# Nanobody substitutions at a mixed acidic and hydrophobic site

A surface that mixes charged and hydrophobic side chains poses a chemical problem: a binder has to cover the nonpolar groups without leaving charges or backbone groups stripped of water and unpaired. The target here, a Type I restriction enzyme R protein N-terminal domain-containing protein from Cyanobacteriota, presents such a site, with glutamates among leucines, prolines and phenylalanines. The binder is a 115-residue nanobody (VHH).

Target sequence: MTQTLGIRKAITNLNEAHRRFEVRPAVDPNFFSEWQAEFPELSAIEQATCDRLKIRYQYYQAEGAITESTVNLIVIAPLLEALGLFDPPYKVRGEKYVRIEIENGETILEGLIDVLLVQDSLWLILLETKRYGFSVMQALPQTLAYMMSHPNPESFALITTGEDYLFVKLDRQTQQYDISDKFTLSTRQGNQLYRVVQILKSFI

Starting nanobody: QLQLVESGGGLVQAGGSMRLSCAASRNIGVNEVGWHRQAPGKQRELVAKIWRQTPDYADSVKGRFTISRDNTKNTVYLQMNSLKVEDTAVYYCAAELRGYGVSYWGQGTQVTVSS

This is the structural model for those sequences.
């Protein structure tokens, strides 16, 4: 008998994701070296955008409640706009439906990817946005589930609350995944959004 | 700065095979990596490129050449089969950061196909 479950309700912790998707953390420290690469400096315009978005987020954060939708409006959409990612050759798809068969077809997992960046048929990176106060690590199990639906074996994701940012790499052929360091806007000095944008630009 | 070193070139008879390697000084997984060639008196031309496991080939080499990458070794390969005299050229490895428009080039390796 085939059952259908929502991803966000069905995949709630890493042990469950490991078991159901038969994936494990990578053992090779170079598995996800892409986020550790050396990148050129951002342009002055890109830096100014990052600085304004950090200030904007902090303005909203002072009220103590920032929804997923608000993060998308005040941080994510402006960031994608600044990088030219709404325009050809790119497309952004919101609420992308995904369906995954697991356990030899006995279970179907389904859900909606918040934001998917594509070029032609290639999924460049998916974005999973969470509300203020949410742990980006708690979203990792469900993000891995979304990544299992990727048309290619190698896939990337970014999990964010607007304050914290975590990149994920999954390779279905080796059944391994890894995560980046957590970047955060809460540092007193500098702006770690610069590094987030440098990494994001490498996927496009 | 990222350094690229080509190897594997040399002399080969027409109809033969040869494998070129491009070793990178750092991880190149975020790069679009490709092979270009330049024959004497001609402009440098793209031969093959690969980005995120998706290859693309010039029409003149489709079906004969295969590009591949091993990111654990920071290396890109060009397998060249059914070589023709017109494949004689200096072959250059190039890596591009697509979102930045920045490219890095190797010094080249000579491939000579004799009849």

All structures and outcomes below are computed predictions, and none has been checked by experiment. Residues are numbered sequentially along each chain, not by an antibody scheme. Each step makes one or more substitutions in the parent, meaning the best nanobody so far, and is compared with it.

## 1. G29V

In the G29V variant, the binder's predicted hold on the target is stronger. Glycine at this CDR1 position only grazes target E34, whereas valine rests against both S33 and E34. Binder R52 also gains salt bridges to target E34 and E154 while losing a hydrogen bond to the W123 backbone, and binder W51 loses contact with target F203 and I204.

Valine plausibly fills a small gap and restricts a flexible loop. This variant becomes the parent.

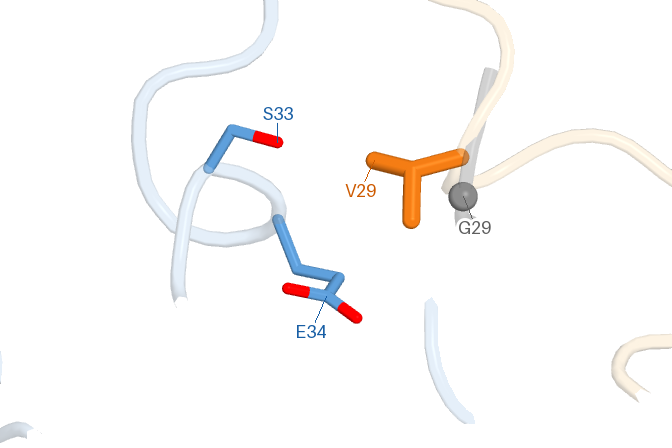
G29V beside target S33 and E34, with the old side chain in gray, the new one in orange and target residues in blue. Each close-up shows one of several predicted models, with close polar atoms joined by dashes; the text goes by what most predictions agree on, which may be fewer bonds.

## 2. V30Y

The short version for V30Y: much worse predicted binding. In the parent, this CDR1 valine nestles among target E34, A37, F39 and S202. The tyrosine variant cannot be placed reliably on the target, which suggests that the space is too tight for an aromatic ring. V30 stays.

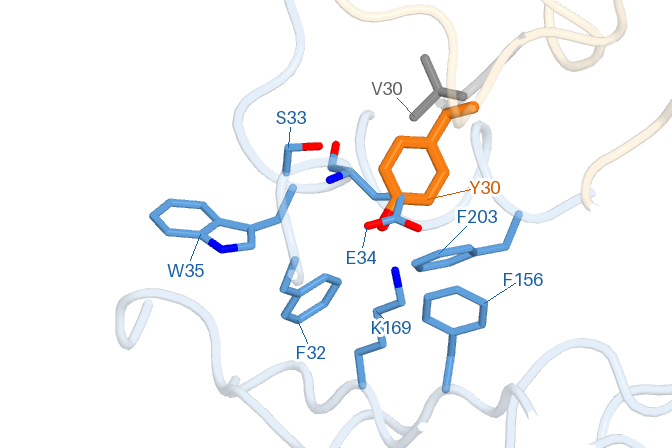
V30Y laid onto the parent's pose, near target F32, S33, E34, W35, F156 and F203.

## 3. R98T and Y100W

Relative to the parent, the variant with R98T and Y100W is predicted to bind far worse. In CDR3, R98 hydrogen-bonds to target Q119 and the I204 backbone and lies against I204, while the shorter threonine hardly reaches K201 and I204. Binder Y100 covers target F39, P40 and K201 and hydrogen-bonds to the Q198 backbone. Tryptophan extends that coverage to E41, L42 and Q198 but lacks the bond.

Binder R52 gains a hydrogen bond to the target S202 backbone. The polar contacts lost from CDR3 may outweigh these gains, though the effects of the two substitutions cannot be separated. Neither is kept.

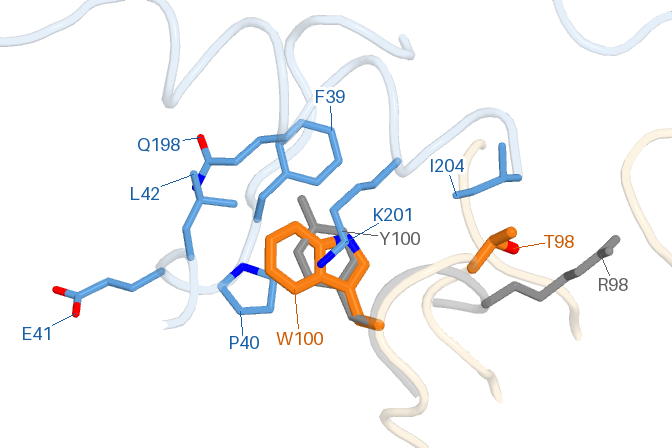
R98T and Y100W with target F39, P40, E41, L42, Q198, K201 and I204.

## 4. V30Y and Y100W

Owing to V30Y and Y100W together, the modelled complex weakens sharply. No dependable binding arrangement emerges to compare with the parent's, where binder V30 and Y100 both meet target F39. Because V30Y alone has a similar outcome, this step says little about tryptophan at position 100. The parent is unchanged.

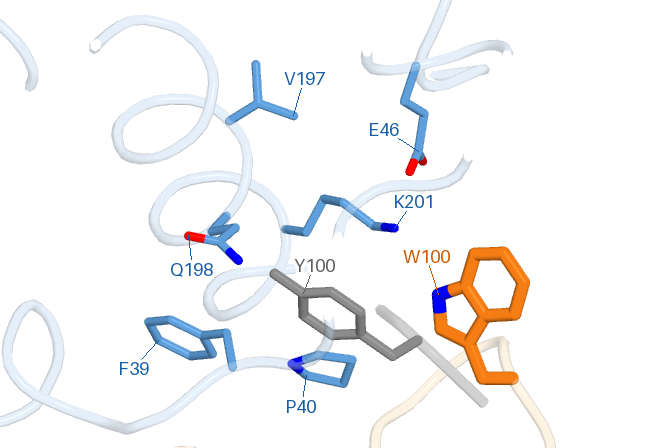
Y100W in the variant laid onto the parent's pose, near target F39, P40, Q198 and K201.

## 5. V29Y

In the V29Y variant, the binder's computed hold on the target is far weaker. Valine sits against target S33 and E34, where a loop meets a helix, and with tyrosine the binder's position becomes uncertain. The ring is probably too bulky for this junction, so V29 is retained.

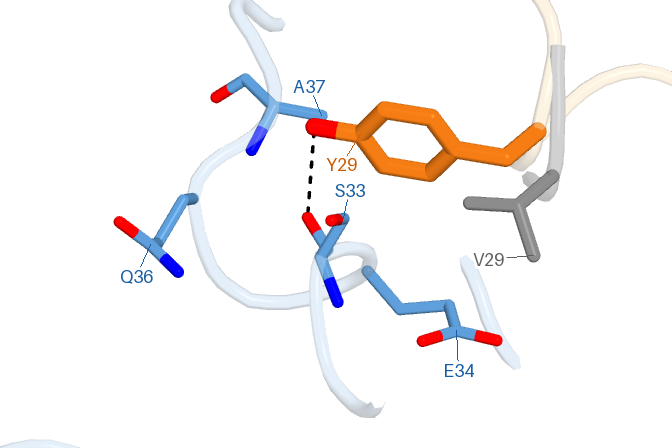
V29Y with target S33, E34, Q36 and A37.

## 6. V29H

For V29H, the prediction in brief is worse binding. Histidine keeps the contact with target E34 and adds a hydrogen bond to S33, but binder R52 loses its salt bridges to target E34 and E154. A local gain can thus come with losses in another loop.

Valine stays, having outranked glycine, tyrosine and histidine. The position appears to suit a compact nonpolar side chain.

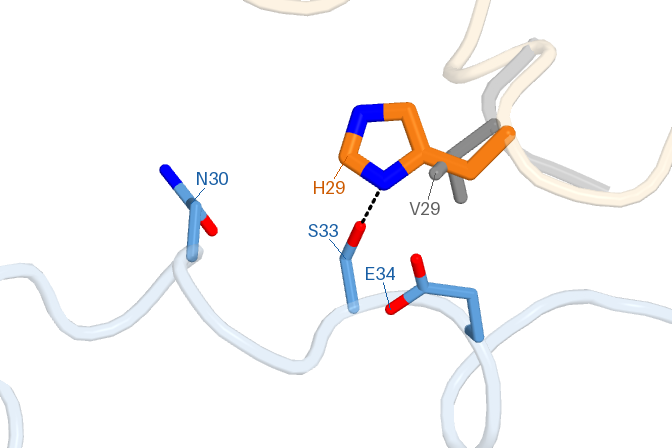
V29H with target N30, S33 and E34.

## 7. R52Y

Compared with the parent, R52Y is expected to bind far worse. This CDR2 arginine forms salt bridges with target E34 and E154 and leans on F156, although it also lies near the positive charge of target K169. The tyrosine variant has no well-defined placement. A ring could in principle meet F156, but it cannot offset the glutamates' charge, which may explain the loss. R52 is kept.

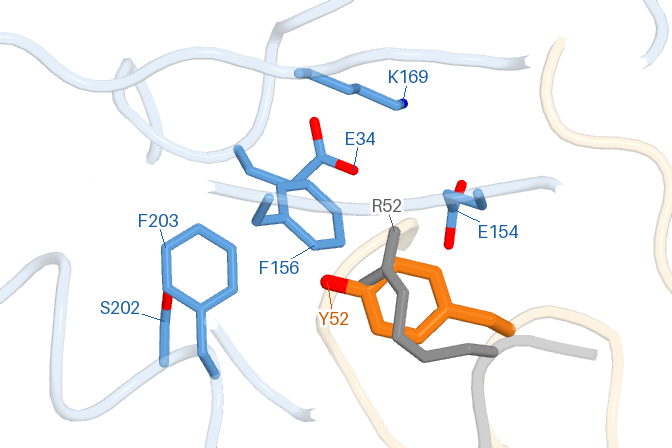
R52Y laid onto the parent's pose, among target E34, E154, F156, K169, S202 and F203.

## 8. Q53W and L97R

With Q53W and L97R, the predicted complex weakens. In CDR2, Q53 only skims target P153 and E154, whereas tryptophan lies across these and also L122 and N152. In CDR3, L97 rests on target F39 and P40, and arginine trades that nonpolar contact for hydrogen bonds to S202 and the E38 backbone.

Elsewhere, binder W51 gains contact with target I204, and the binder G99 backbone bonds to target K201. However, binder V30 and Y100 both leave target F39, and binder R98 loses its bond to target Q119. Uncovering F39 is a plausible cost, but this step isolates neither substitution. The parent stands.

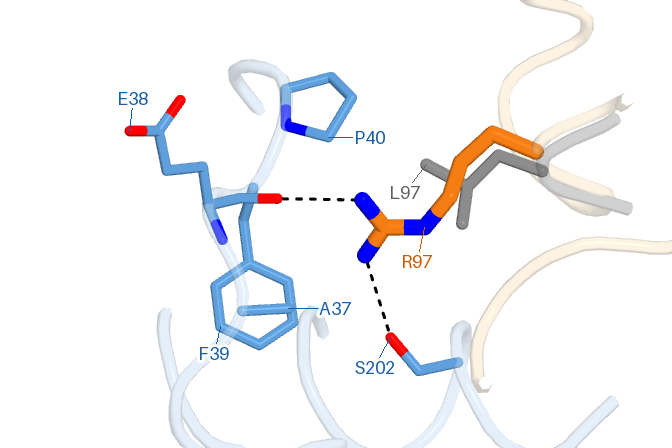
L97R with target A37, E38, F39, P40 and S202.

## 9. V102A

In the V102A variant, the binder's modelled grip is essentially unchanged. Neither valine nor alanine at this CDR3 position makes lasting contact with the target, so shortening the side chain presumably removes little from the interface. The parent keeps V102.

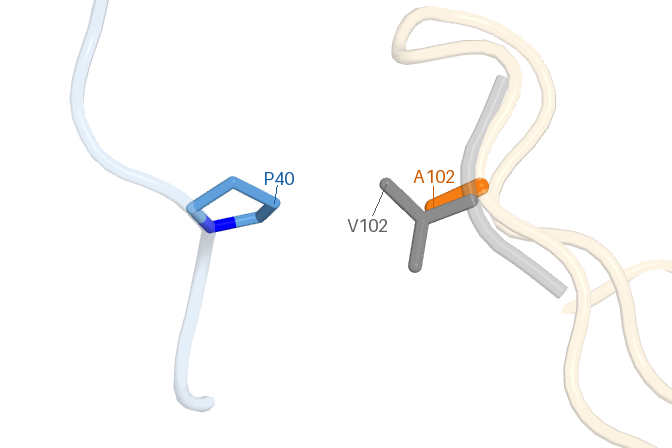
V102A with target P40.

## 10. Y100T

The short version for Y100T: much poorer expected binding. The parent's tyrosine spans the target loop at F39 and P40 and the helix at Q198 and K201. With threonine, no convincing bound arrangement is found. Threonine also has a hydroxyl, but it is probably too short to bridge these surfaces or reach the Q198 backbone. Y100 stays.

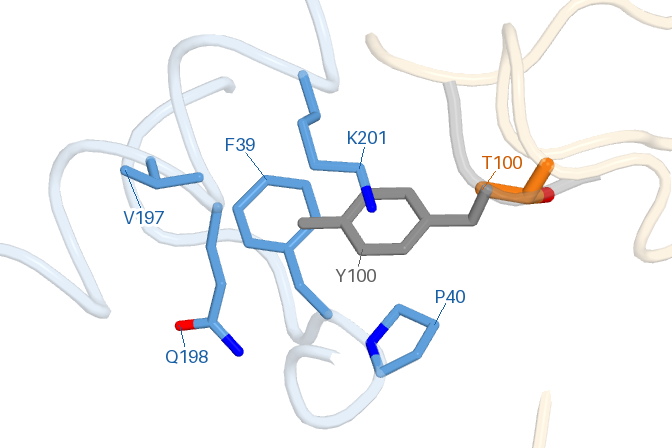
Y100T laid onto the parent's pose, near target F39, P40, V197, Q198 and K201.

## 11. R52L and Q53S

Relative to the parent, R52L with Q53S is predicted to bind far worse. The variant does not settle into a reliable position. Leucine cannot reproduce the arginine's salt bridges to target E34 and E154, while serine replaces a glutamine that only brushes target P153 and E154. Given step 7, losing the arginine is the likelier cause, though Q53S may contribute. Both substitutions are dropped.

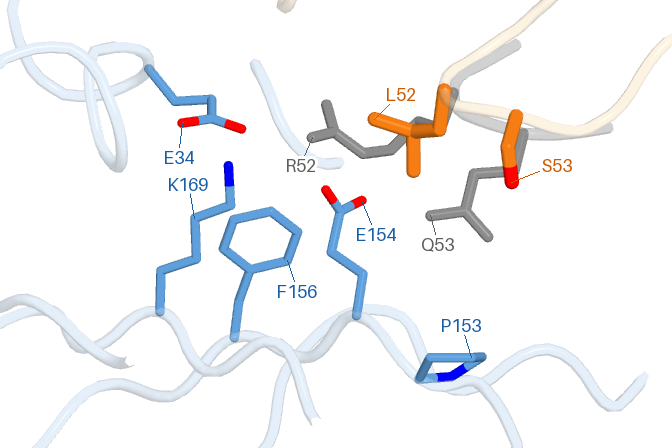
R52L and Q53S laid onto the parent's pose, near target E34, P153, E154, F156 and K169.

## 12. Q53W and T54I

Owing to Q53W and T54I, the modelled complex strengthens. Tryptophan again replaces a marginal contact with broad coverage of target L122, N152, P153 and E154. Isoleucine joins it against L122, where threonine has no persistent contact. Binder R52 gives up its salt bridge to target E34 and gains hydrogen bonds to the backbone of target L124 and F203.

The pair probably helps by burying nonpolar surface around target L122. Q53W also appears in the weaker variant of step 8, so the accompanying substitution matters, and neither can be credited alone. This variant becomes the parent.

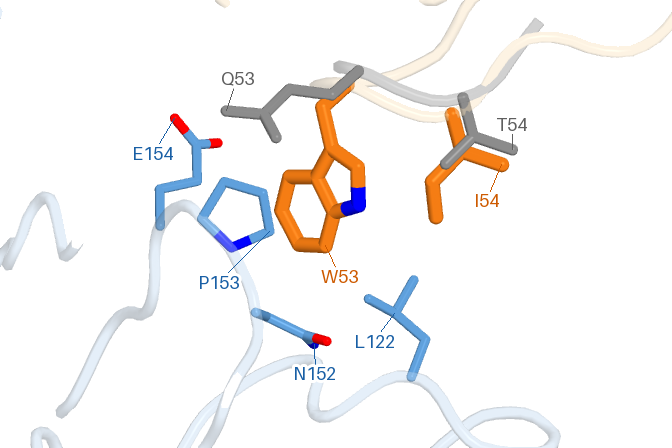
Q53W and T54I with target L122, N152, P153 and E154.

## 13. E96L, L97Y and S103T

In the variant carrying E96L, L97Y and S103T, the binder's predicted hold is stronger. In the current parent, L97 touches only target P40. Tyrosine covers both F39 and P40 and hydrogen-bonds to the E38 backbone, and binder R26 also comes to rest against target E38.

Binder positions 96 and 103 make no sustained target contact before or after. Tyrosine is therefore the most visible explanation, although the other substitutions could influence the shape of CDR3. All three are carried forward.

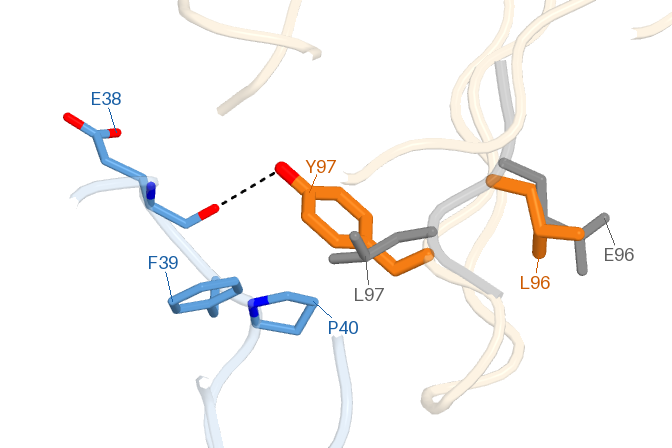
L97Y and E96L with target E38, F39 and P40.

## 14. Y97I

For Y97I, the computed result is worse binding. Isoleucine contacts target F39 and S202 but gives up P40 and the hydrogen bond to the E38 backbone. A new bond from the binder G99 backbone to target K201 does not appear to compensate. This single substitution suggests that the target loop favors a ring and a hydrogen-bonding group in the same side chain. Y97 stays.

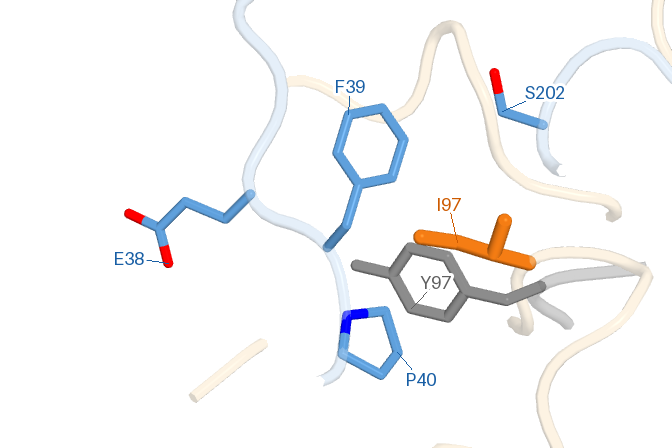
Y97I with target E38, F39, P40 and S202.

## 15. R26H

Relative to the parent, R26H is expected to bind about the same. Histidine at this CDR1 position still lies against target E38 but lacks the arginine's salt bridge. Binder R98 also loses its packing against target I204, and binder Y100 its contact with target F39. The contacts do not explain why these losses cost so little. The parent keeps R26.

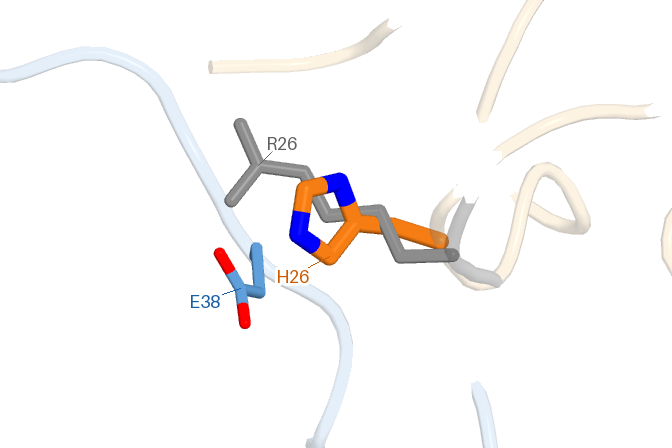
R26H with target E38.

## The best design

The variant from step 13 is the best overall and is predicted to bind far better than the start, with a confidently modelled interface. It carries G29V, Q53W, T54I, E96L, L97Y and S103T.

Final nanobody: QLQLVESGGGLVQAGGSMRLSCAASRNIVVNEVGWHRQAPGKQRELVAKIWRWIPDYADSVKGRFTISRDNTKNTVYLQMNSLKVEDTAVYYCAALYRGYGVTYWGQGTQVTVSS

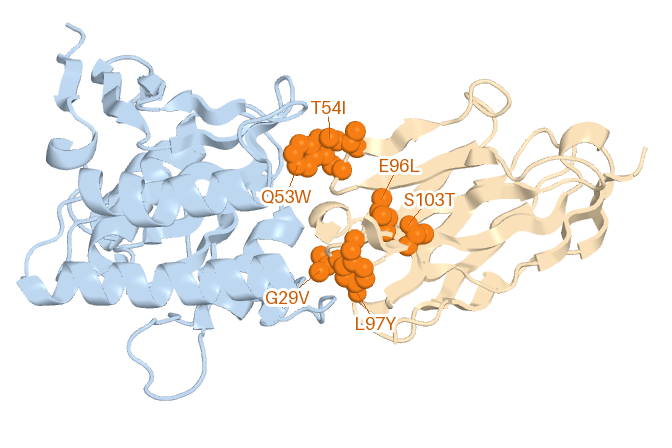
The whole final complex, with the target in pale blue, the binder in pale orange and the side chains that differ from the start as orange spheres.

## What this target wants from a binder

In CDR1, the predictions favor compact nonpolar side chains: V29 against target E34, and V30 among target E34, A37, F39 and S202.

In CDR2, they favor arginine at 52, which in the final model bonds to the backbone of target L124 and F203 and rests on F156. Its salt bridges vary between designs, so its reach and hydrogen-bond donors may matter as much as its charge. Around it, binder W51, W53 and I54 form a hydrophobic cluster over target L122.

In CDR3, they favor tyrosines at 97 and 100, each combining ring contact with target F39 and P40 and a hydrogen bond to the target backbone. Binder R98 adds polar links to target Q119 and I204, though its contribution is not isolated. Binder positions 26 and 102 tolerate the substitutions tried.

The predictions argue against rings at binder positions 29 and 30, replacing R52, shortening Y97 or Y100, and the pairings R98T with Y100W and Q53W with L97R. A new hydrogen bond or broader contact should always be weighed against what the rest of the interface loses.